# Fitting a helical minibinder to a DUF3870 protein

A site that mixes charged side chains, exposed loop backbone and hydrophobic patches poses an awkward chemical problem. A binder has to cover the greasy parts while compensating the polar groups for the water they lose. One such site lies on this target, a DUF3870 domain-containing protein from Bacillales.

Target sequence: MGLVTTAFLAGHGKLPVGSAAKTAFDTLAVVVEIETRRGVILKAECTLATQLGRDFVCGLLRGWSLDDGVEPMIQQVKLHYHGAAKAAIIAALKDLEAEYARQVDA

Starting binder: SEEELAQAAIGKIKSLDNTDELLAYYVEMLEVFEKSEKYQDQLFKAAKKSFVKIVKAQGGDPPMAKRTFNQMSPALIEKADAAKQ

The predicted pose of the binder on its target:
Amino acid sequence: MGLVTTAFLAGHGKLPVGSAAKTAFDTLAVVVEIETRRGVILKAECTLATQLGRDFVCGLLRGWSLDDGVEPMIQQVKLHYHGAAKAAIIAALKDLEAEYARQVDA
Amino acid sequence: SEEELAQAAIGKIKSLDNTDELLAYYVEMLEVFEKSEKYQDQLFKAAKKSFVKIVKAQGGDPPMAKRTFNQMSPALIEKADAAKQ
Repeated sequence: MGLVTTAFLAGHGKLPVGSAAKTAFDTLAVVVEIETRRGVILKAECTLATQLGRDFVCGLLRGWSLDDGVEPMIQQVKLHYHGAAKAAIIAALKDLEAEYARQVDA
Repeated sequence: SEEELAQAAIGKIKSLDNTDELLAYYVEMLEVFEKSEKYQDQLFKAAKKSFVKIVKAQGGDPPMAKRTFNQMSPALIEKADAAKQ
């Protein structure tokens, strides 16, 4: 039986300085479960404070492939996510792409 | 030869113009090539490209068609594994 193999990856981005307590909101994490042969995001989560925000971001990322780069996901965030964390989410996606590349190399 | 079989399967995938027929055939070919990651990868690439082509011809958006195929792919693999039963 050829089971689908999955892996966990994370990317981090900085939240805007000077708003909430720096330590508690300094870093936003985007975490994904991927199918490892095609890099397809099966599930996504992020460290936004509300479930609505977390679920919304998950919906923007699920189904994209890290083998195709993060730009399609960045465009979805730019088009649909208008919260204060937009830049942090985009930075986290770029960090996630770099982490994916390191895992392929390792 | 297995290579000739794979190239024939890819040729048929390229010739299909209906997404339901394409997906059904792709699942059958995953069963045929269950032990060869090489040919499974070739079939995946061909099926994805053909799916996007069909959707684009119907007025769909190519990036969104890629995403749709990516989302279906794990379930199609599981269906091929179950159908072997």

The 85-residue binder faced the target mainly with its third and fourth helices. All structures and binding changes here were computed rather than measured, and reflect how favourable each predicted interface looked.

## Proline 63 to isoleucine

Following this replacement, the complex was predicted to be about as stable as before. The binder's Pro63, in helix 4, rested against target Trp64, and isoleucine did the same, so either nonpolar side chain seemed adequate. The starting design remained the current lead.

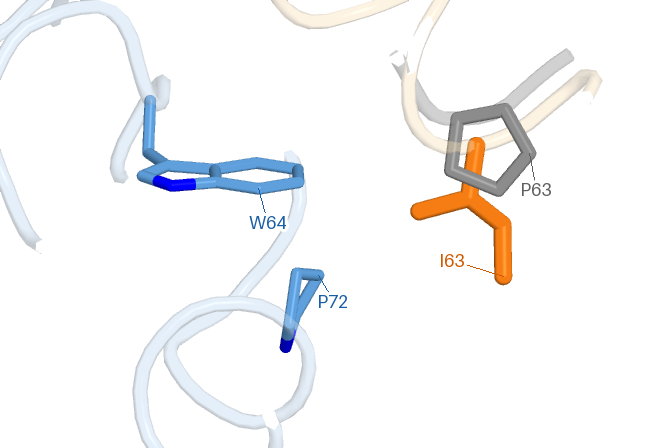
Proline 63 to isoleucine near target Trp64 and Pro72, with the old side chain gray, the new one orange and target residues blue. These views use one predicted model apiece and draw its polar contacts as dashes; the text follows the consensus of the predictions, so the two can differ.

## Arginine 67 to histidine, aspartate 81 to lysine

Under these replacements, predicted affinity went down. The binder's Arg67 had hydrogen-bonded to the backbone of target Gly59 and Arg62 while lying against Gly63 and Trp64. Binder Asp81 had only grazed the target's N-terminus. The variant could not be placed reliably, leaving its contacts unknown.

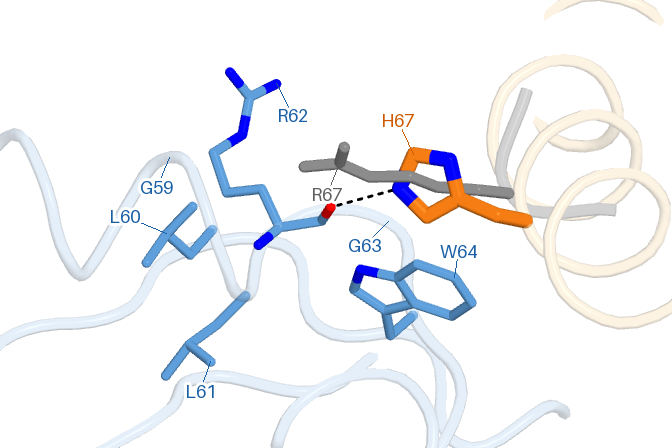
Arginine 67 to histidine beside target Gly59 through Trp64.

## Glutamate 31 to valine, proline 74 to methionine

This pair was evaluated next, and the result was a far tighter predicted binder than the current lead. Binder Pro74 had scarcely reached target Leu42, whereas methionine settled against Glu35, Val40 and Leu42 on the target's strands. Binder Val31 only brushed target Leu3, while binder Asp81 gained contacts with target Gly2 and Leu3.

A long, flexible side chain covering a largely hydrophobic patch is the likeliest explanation, although neither replacement was tested alone. Both were carried forward.

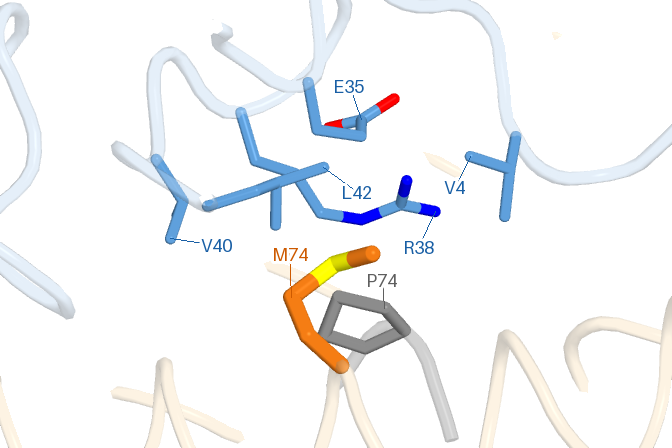
Proline 74 to methionine near target Glu35, Val40 and Leu42.

## Arginine 67 to lysine

With lysine at 67, the binder was predicted to rank below the current lead. Lysine kept the positive charge, the contact with target Gly63 and Trp64, and the hydrogen bond to the Arg62 backbone, but lost the bond to Gly59. Arginine's broad guanidinium group can probably bridge carbonyls that lysine's amine cannot.

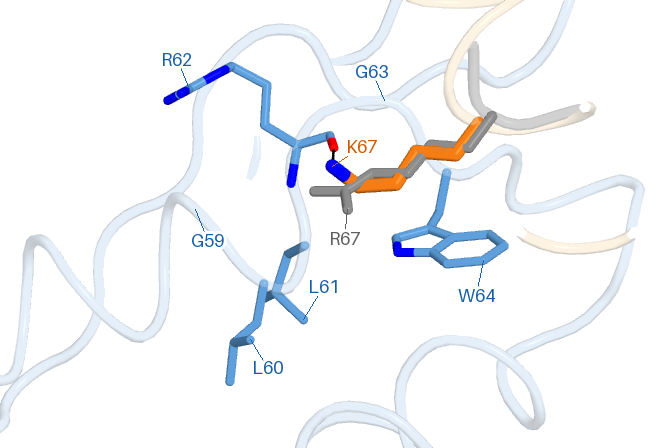
Arginine 67 to lysine near target Gly59, Arg62 and Trp64.

## Asparagine 70 to glutamine, glutamine 71 to tyrosine

The binder was altered at these neighbouring positions, and its modelled grip loosened. Gln70 preserved asparagine's contact with target Val40 and its hydrogen bond to the Gly63 backbone, while Tyr71 added contact with target Arg62. Salt bridges shifted elsewhere, but the contacts offered no clear reason for the decline.

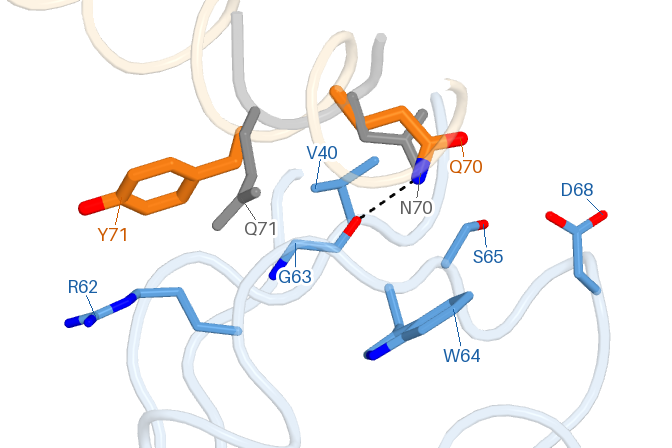
Asparagine 70 to glutamine and glutamine 71 to tyrosine near target Val40, Arg62 and Gly63.

## Tyrosine 26 to leucine, glutamate 37 to lysine

In this variant, interaction with the target was predicted to be strongly disfavoured. Binder Leu26 lost tyrosine's faint contact with target Arg38. Binder Lys37 kept glutamate's backbone hydrogen bond to target Arg37, but put a positive charge beside that arginine. Repulsion is a plausible cause, though the replacements were not separated.

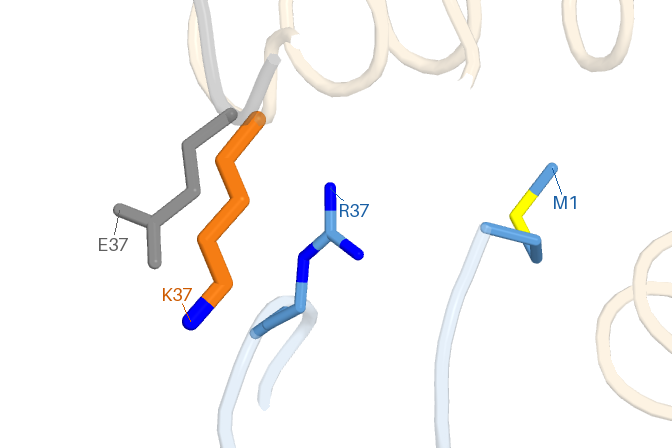
Glutamate 37 to lysine near target Met1 and Arg37.

## Arginine 67 to glutamate, aspartate 81 to tyrosine

Following these replacements, the computed complex was far less stable, and no dependable binding arrangement emerged. Glutamate cannot donate the hydrogen bonds that arginine had offered the target's backbone. Tyrosine also replaced an aspartate that was by now hydrogen-bonded to the backbone of target Leu3. Either could have contributed.

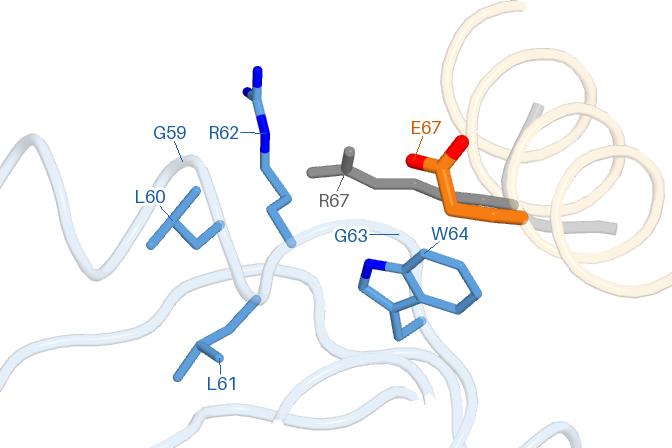
Arginine 67 to glutamate beside target Gly59 through Trp64.

## Proline 63 to isoleucine, methionine 74 to valine

Under this pair, expected affinity fell. Binder Val74 still touched target Val40 and Leu42 but no longer reached Glu35, while binder Ile63 stayed against target Trp64. Since isoleucine had earlier been neutral on its own, valine's shorter reach was the likelier cause.

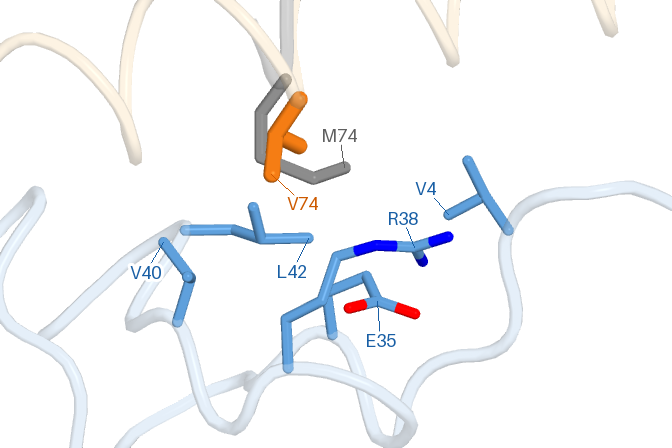
Methionine 74 to valine near target Glu35, Val40 and Leu42.

## Glutamate 37 to valine, arginine 67 to leucine

Evaluated together, these replacements gave a looser predicted binder than the current lead. Binder Leu67 still lay against target Gly63 and Trp64, but lacked arginine's hydrogen bonds. Binder Val37 lost the backbone hydrogen bond to target Arg37 and hardly met that residue. Nonpolar contact apparently could not make up for the polar losses.

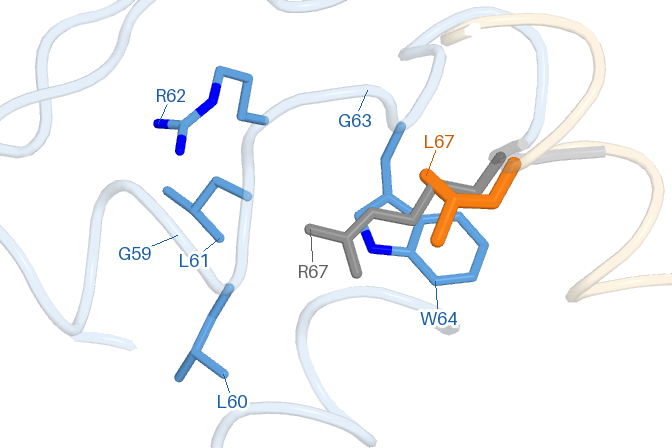
Arginine 67 to leucine near target Gly59, Arg62, Gly63 and Trp64.

## Threonine 19 to glutamate

With glutamate at 19, the binder's predicted rank was about level with the current lead. Neither side chain at this helix 2 position made lasting contact with the target, which probably explains the indifference. Threonine stayed.

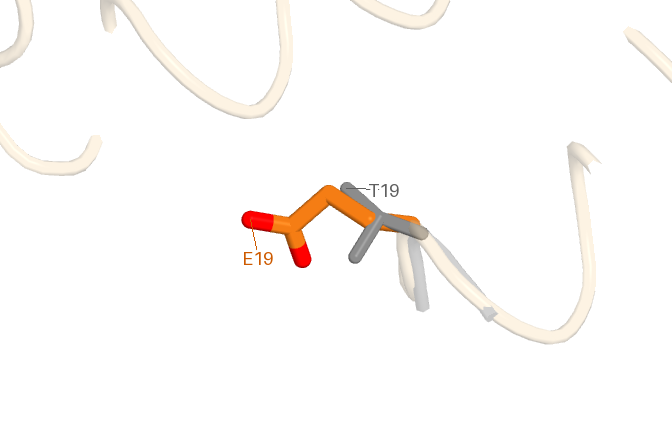
Threonine 19 to glutamate, with no target residue close enough to draw.

## Leucine 30 to glutamate

The binder was given glutamate at 30, and its modelled grip stayed much as it was. Leucine had skimmed target Leu3 and Arg38, whereas glutamate formed a salt bridge with Arg38. The cost of stripping water from the charges may have cancelled their attraction. The replacement was not kept.

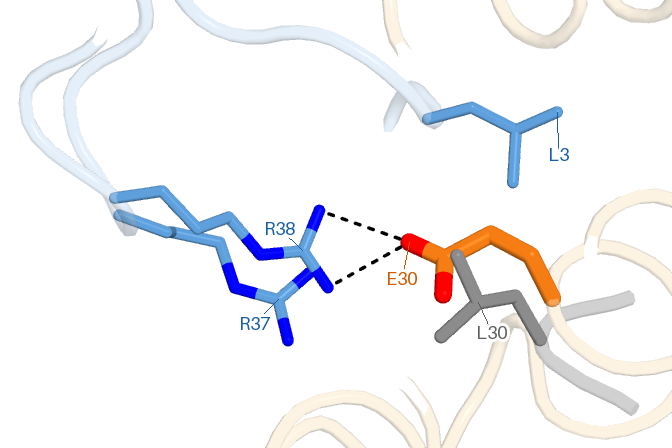
Leucine 30 to glutamate near target Leu3, Arg37 and Arg38.

## Leucine 30 to glutamine, methionine 74 to isoleucine

In this variant, the predicted interaction was essentially unaffected. Binder Gln30 remained marginal, just reaching target Arg38. Binder Ile74 kept methionine's contacts with target Glu35, Val40 and Leu42 and added Val4. Although branched like valine, isoleucine seemed large enough to cover the patch. The current lead was retained.

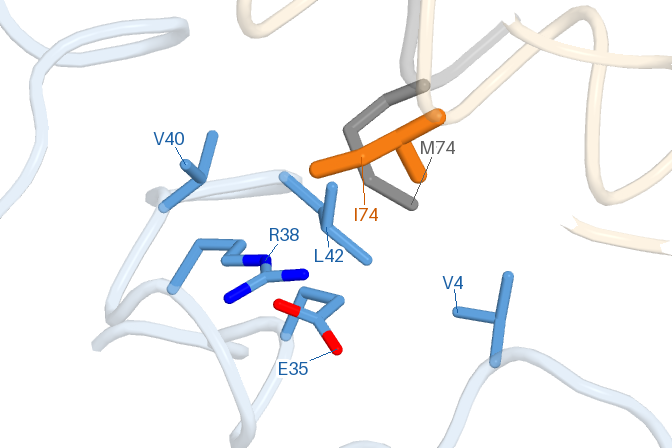
Methionine 74 to isoleucine near target Val4, Glu35, Val40 and Leu42.

## Methionine 74 to lysine, glutamate 78 to methionine

Following these replacements, the complex was predicted to be much less stable. Binder Lys74 formed a salt bridge with target Glu35 but gave up Val40 and Leu42. Binder position 78 stayed peripheral, and Asp81 lost its hydrogen bond to target Leu3. The new charge pair was probably a poor trade for hydrophobic coverage.

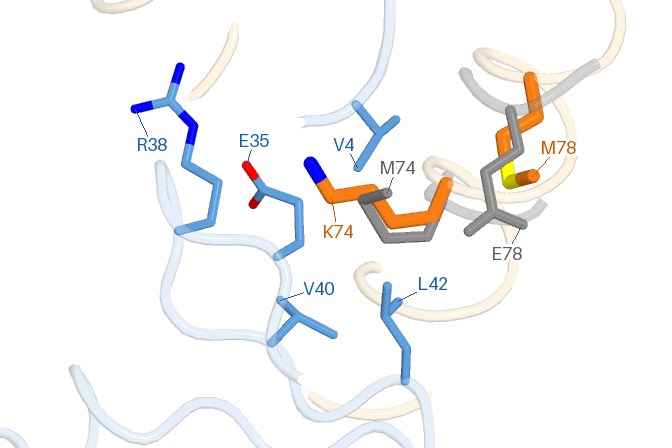
Methionine 74 to lysine and glutamate 78 to methionine near target Val4, Glu35, Val40 and Leu42.

## Arginine 67 to glycine, aspartate 81 to leucine

Under this pair, computed affinity dropped sharply, and the binder's placement was too uncertain to interpret. Glycine removed the side chain that had held the target's backbone at Gly59 and Arg62, and may also have destabilised helix 4. Leucine's side chain could not reproduce aspartate's hydrogen bond to target Leu3.

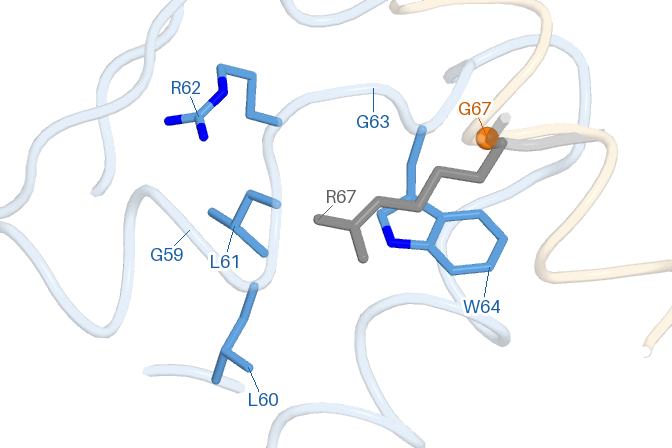
Arginine 67 to glycine beside target Gly59 through Trp64.

## Proline 63 to isoleucine, arginine 67 to tyrosine

This combination, when evaluated, gave a weaker predicted binder than the current lead. Binder Ile63 added contact with target Pro72. Binder Tyr67, like lysine earlier, bonded to the backbone of target Arg62 but not Gly59, and binder Asn70 lost its bond to target Gly63. Incomplete pairing with the target's backbone again seemed costly.

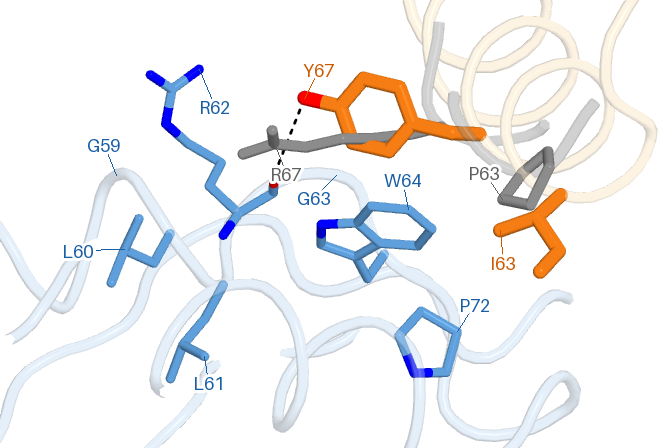
Arginine 67 to tyrosine and proline 63 to isoleucine near target Gly59, Arg62, Trp64 and Pro72.

## Glutamate 37 to aspartate, proline 63 to isoleucine

With these replacements, the binder was predicted to rank above the current lead. Binder Glu37 had leaned on target Arg37 and made a backbone hydrogen bond, whereas the shorter aspartate formed a salt bridge with it. Binder Ile63 kept proline's contact with target Trp64.

Isoleucine's earlier neutrality points to the better-placed charge, although aspartate was never tested alone. Both replacements were carried forward.

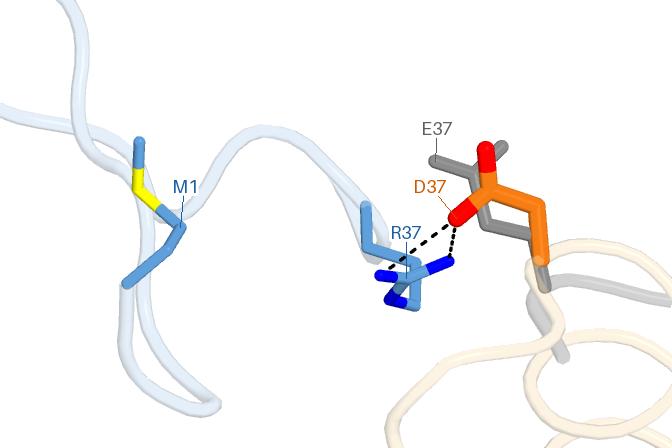
Glutamate 37 to aspartate near target Met1 and Arg37.

## Phenylalanine 44 to asparagine

The binder was altered to carry asparagine at 44, in helix 3, and its modelled grip tightened. Both side chains lay against target Arg38. Elsewhere, binder Glu34 gained a backbone hydrogen bond to target Arg37, while binder Tyr26 lost a bond to target Arg38.

A small amide may suit this charged loop better than an aromatic ring, though the contacts did not settle the question. This variant became the current lead.

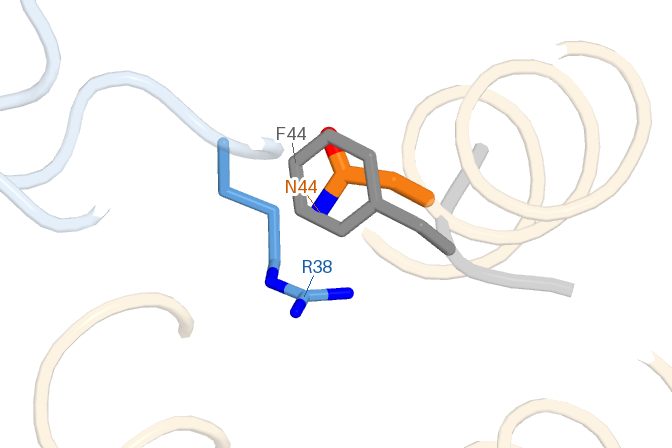
Phenylalanine 44 to asparagine beside target Arg38.

## Glutamine 71 to leucine

With leucine at 71, the predicted interaction was largely unaffected. Leucine kept glutamine's contact with target Gly63 and added Arg62, as tyrosine had. Extra contact with this part of the loop seemed to be worth little, and glutamine stayed.

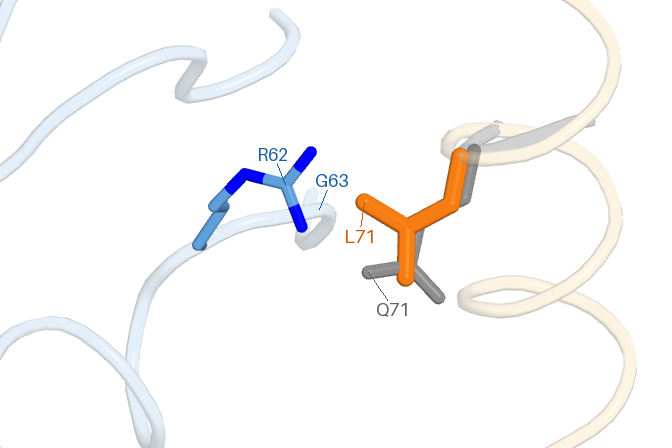
Glutamine 71 to leucine near target Arg62 and Gly63.

## Asparagine 70 to isoleucine

Following this replacement, the modelled complex was far less stable. Isoleucine touched target Val40, Gly63, Trp64 and Ser65, but could not make asparagine's hydrogen bond to the Gly63 backbone. Binder Arg67 and Gln71 also lost contact with that glycine. The branched side chain probably left a backbone group unpaired and disturbed the surrounding fit.

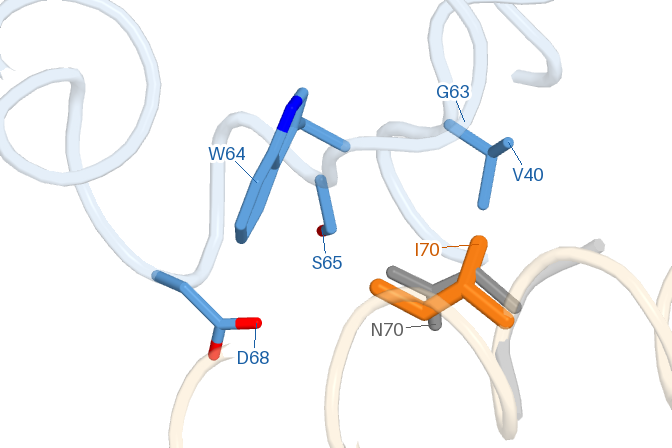
Asparagine 70 to isoleucine near target Val40, Gly63, Trp64 and Ser65.

## The best design and what the target wants

The best design combined glutamate 31 to valine, glutamate 37 to aspartate, phenylalanine 44 to asparagine, proline 63 to isoleucine and proline 74 to methionine. It was predicted to bind far better than the start, with a confidently modelled interface.

Final binder: SEEELAQAAIGKIKSLDNTDELLAYYVEMLVVFEKSDKYQDQLNKAAKKSFVKIVKAQGGDPIMAKRTFNQMSMALIEKADAAKQ

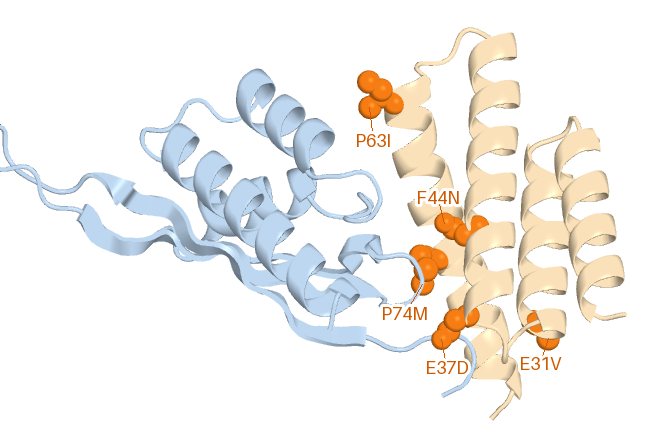
The final complex, with the target pale blue, the binder pale orange and side chains that differ from the start as orange spheres.

Along binder helix 4, the predictions favoured Arg67 and Asn70 for hydrogen bonding to the target's backbone at Gly59, Arg62 and Gly63. They also favoured a sizeable hydrophobic residue at 74, methionine or isoleucine, over target Glu35, Val40 and Leu42. Binder Asp81 held the backbone of target Leu3, though its contribution was never isolated.

On binder helix 3, the predictions favoured short polar side chains, with Asp37 facing target Arg37 and Asn44 facing target Arg38. Binder positions 19, 30, 63 and 71 tolerated the single replacements tried.

The predictions argued against replacing binder Arg67 or Asn70, and, from paired replacements, against lysine at 37 and valine or lysine at 74. Extra contacts or salt bridges did not reliably help. Predicted binding was best when hydrophobic side chains covered the target's strands and polar ones paired with its loop backbone and arginines.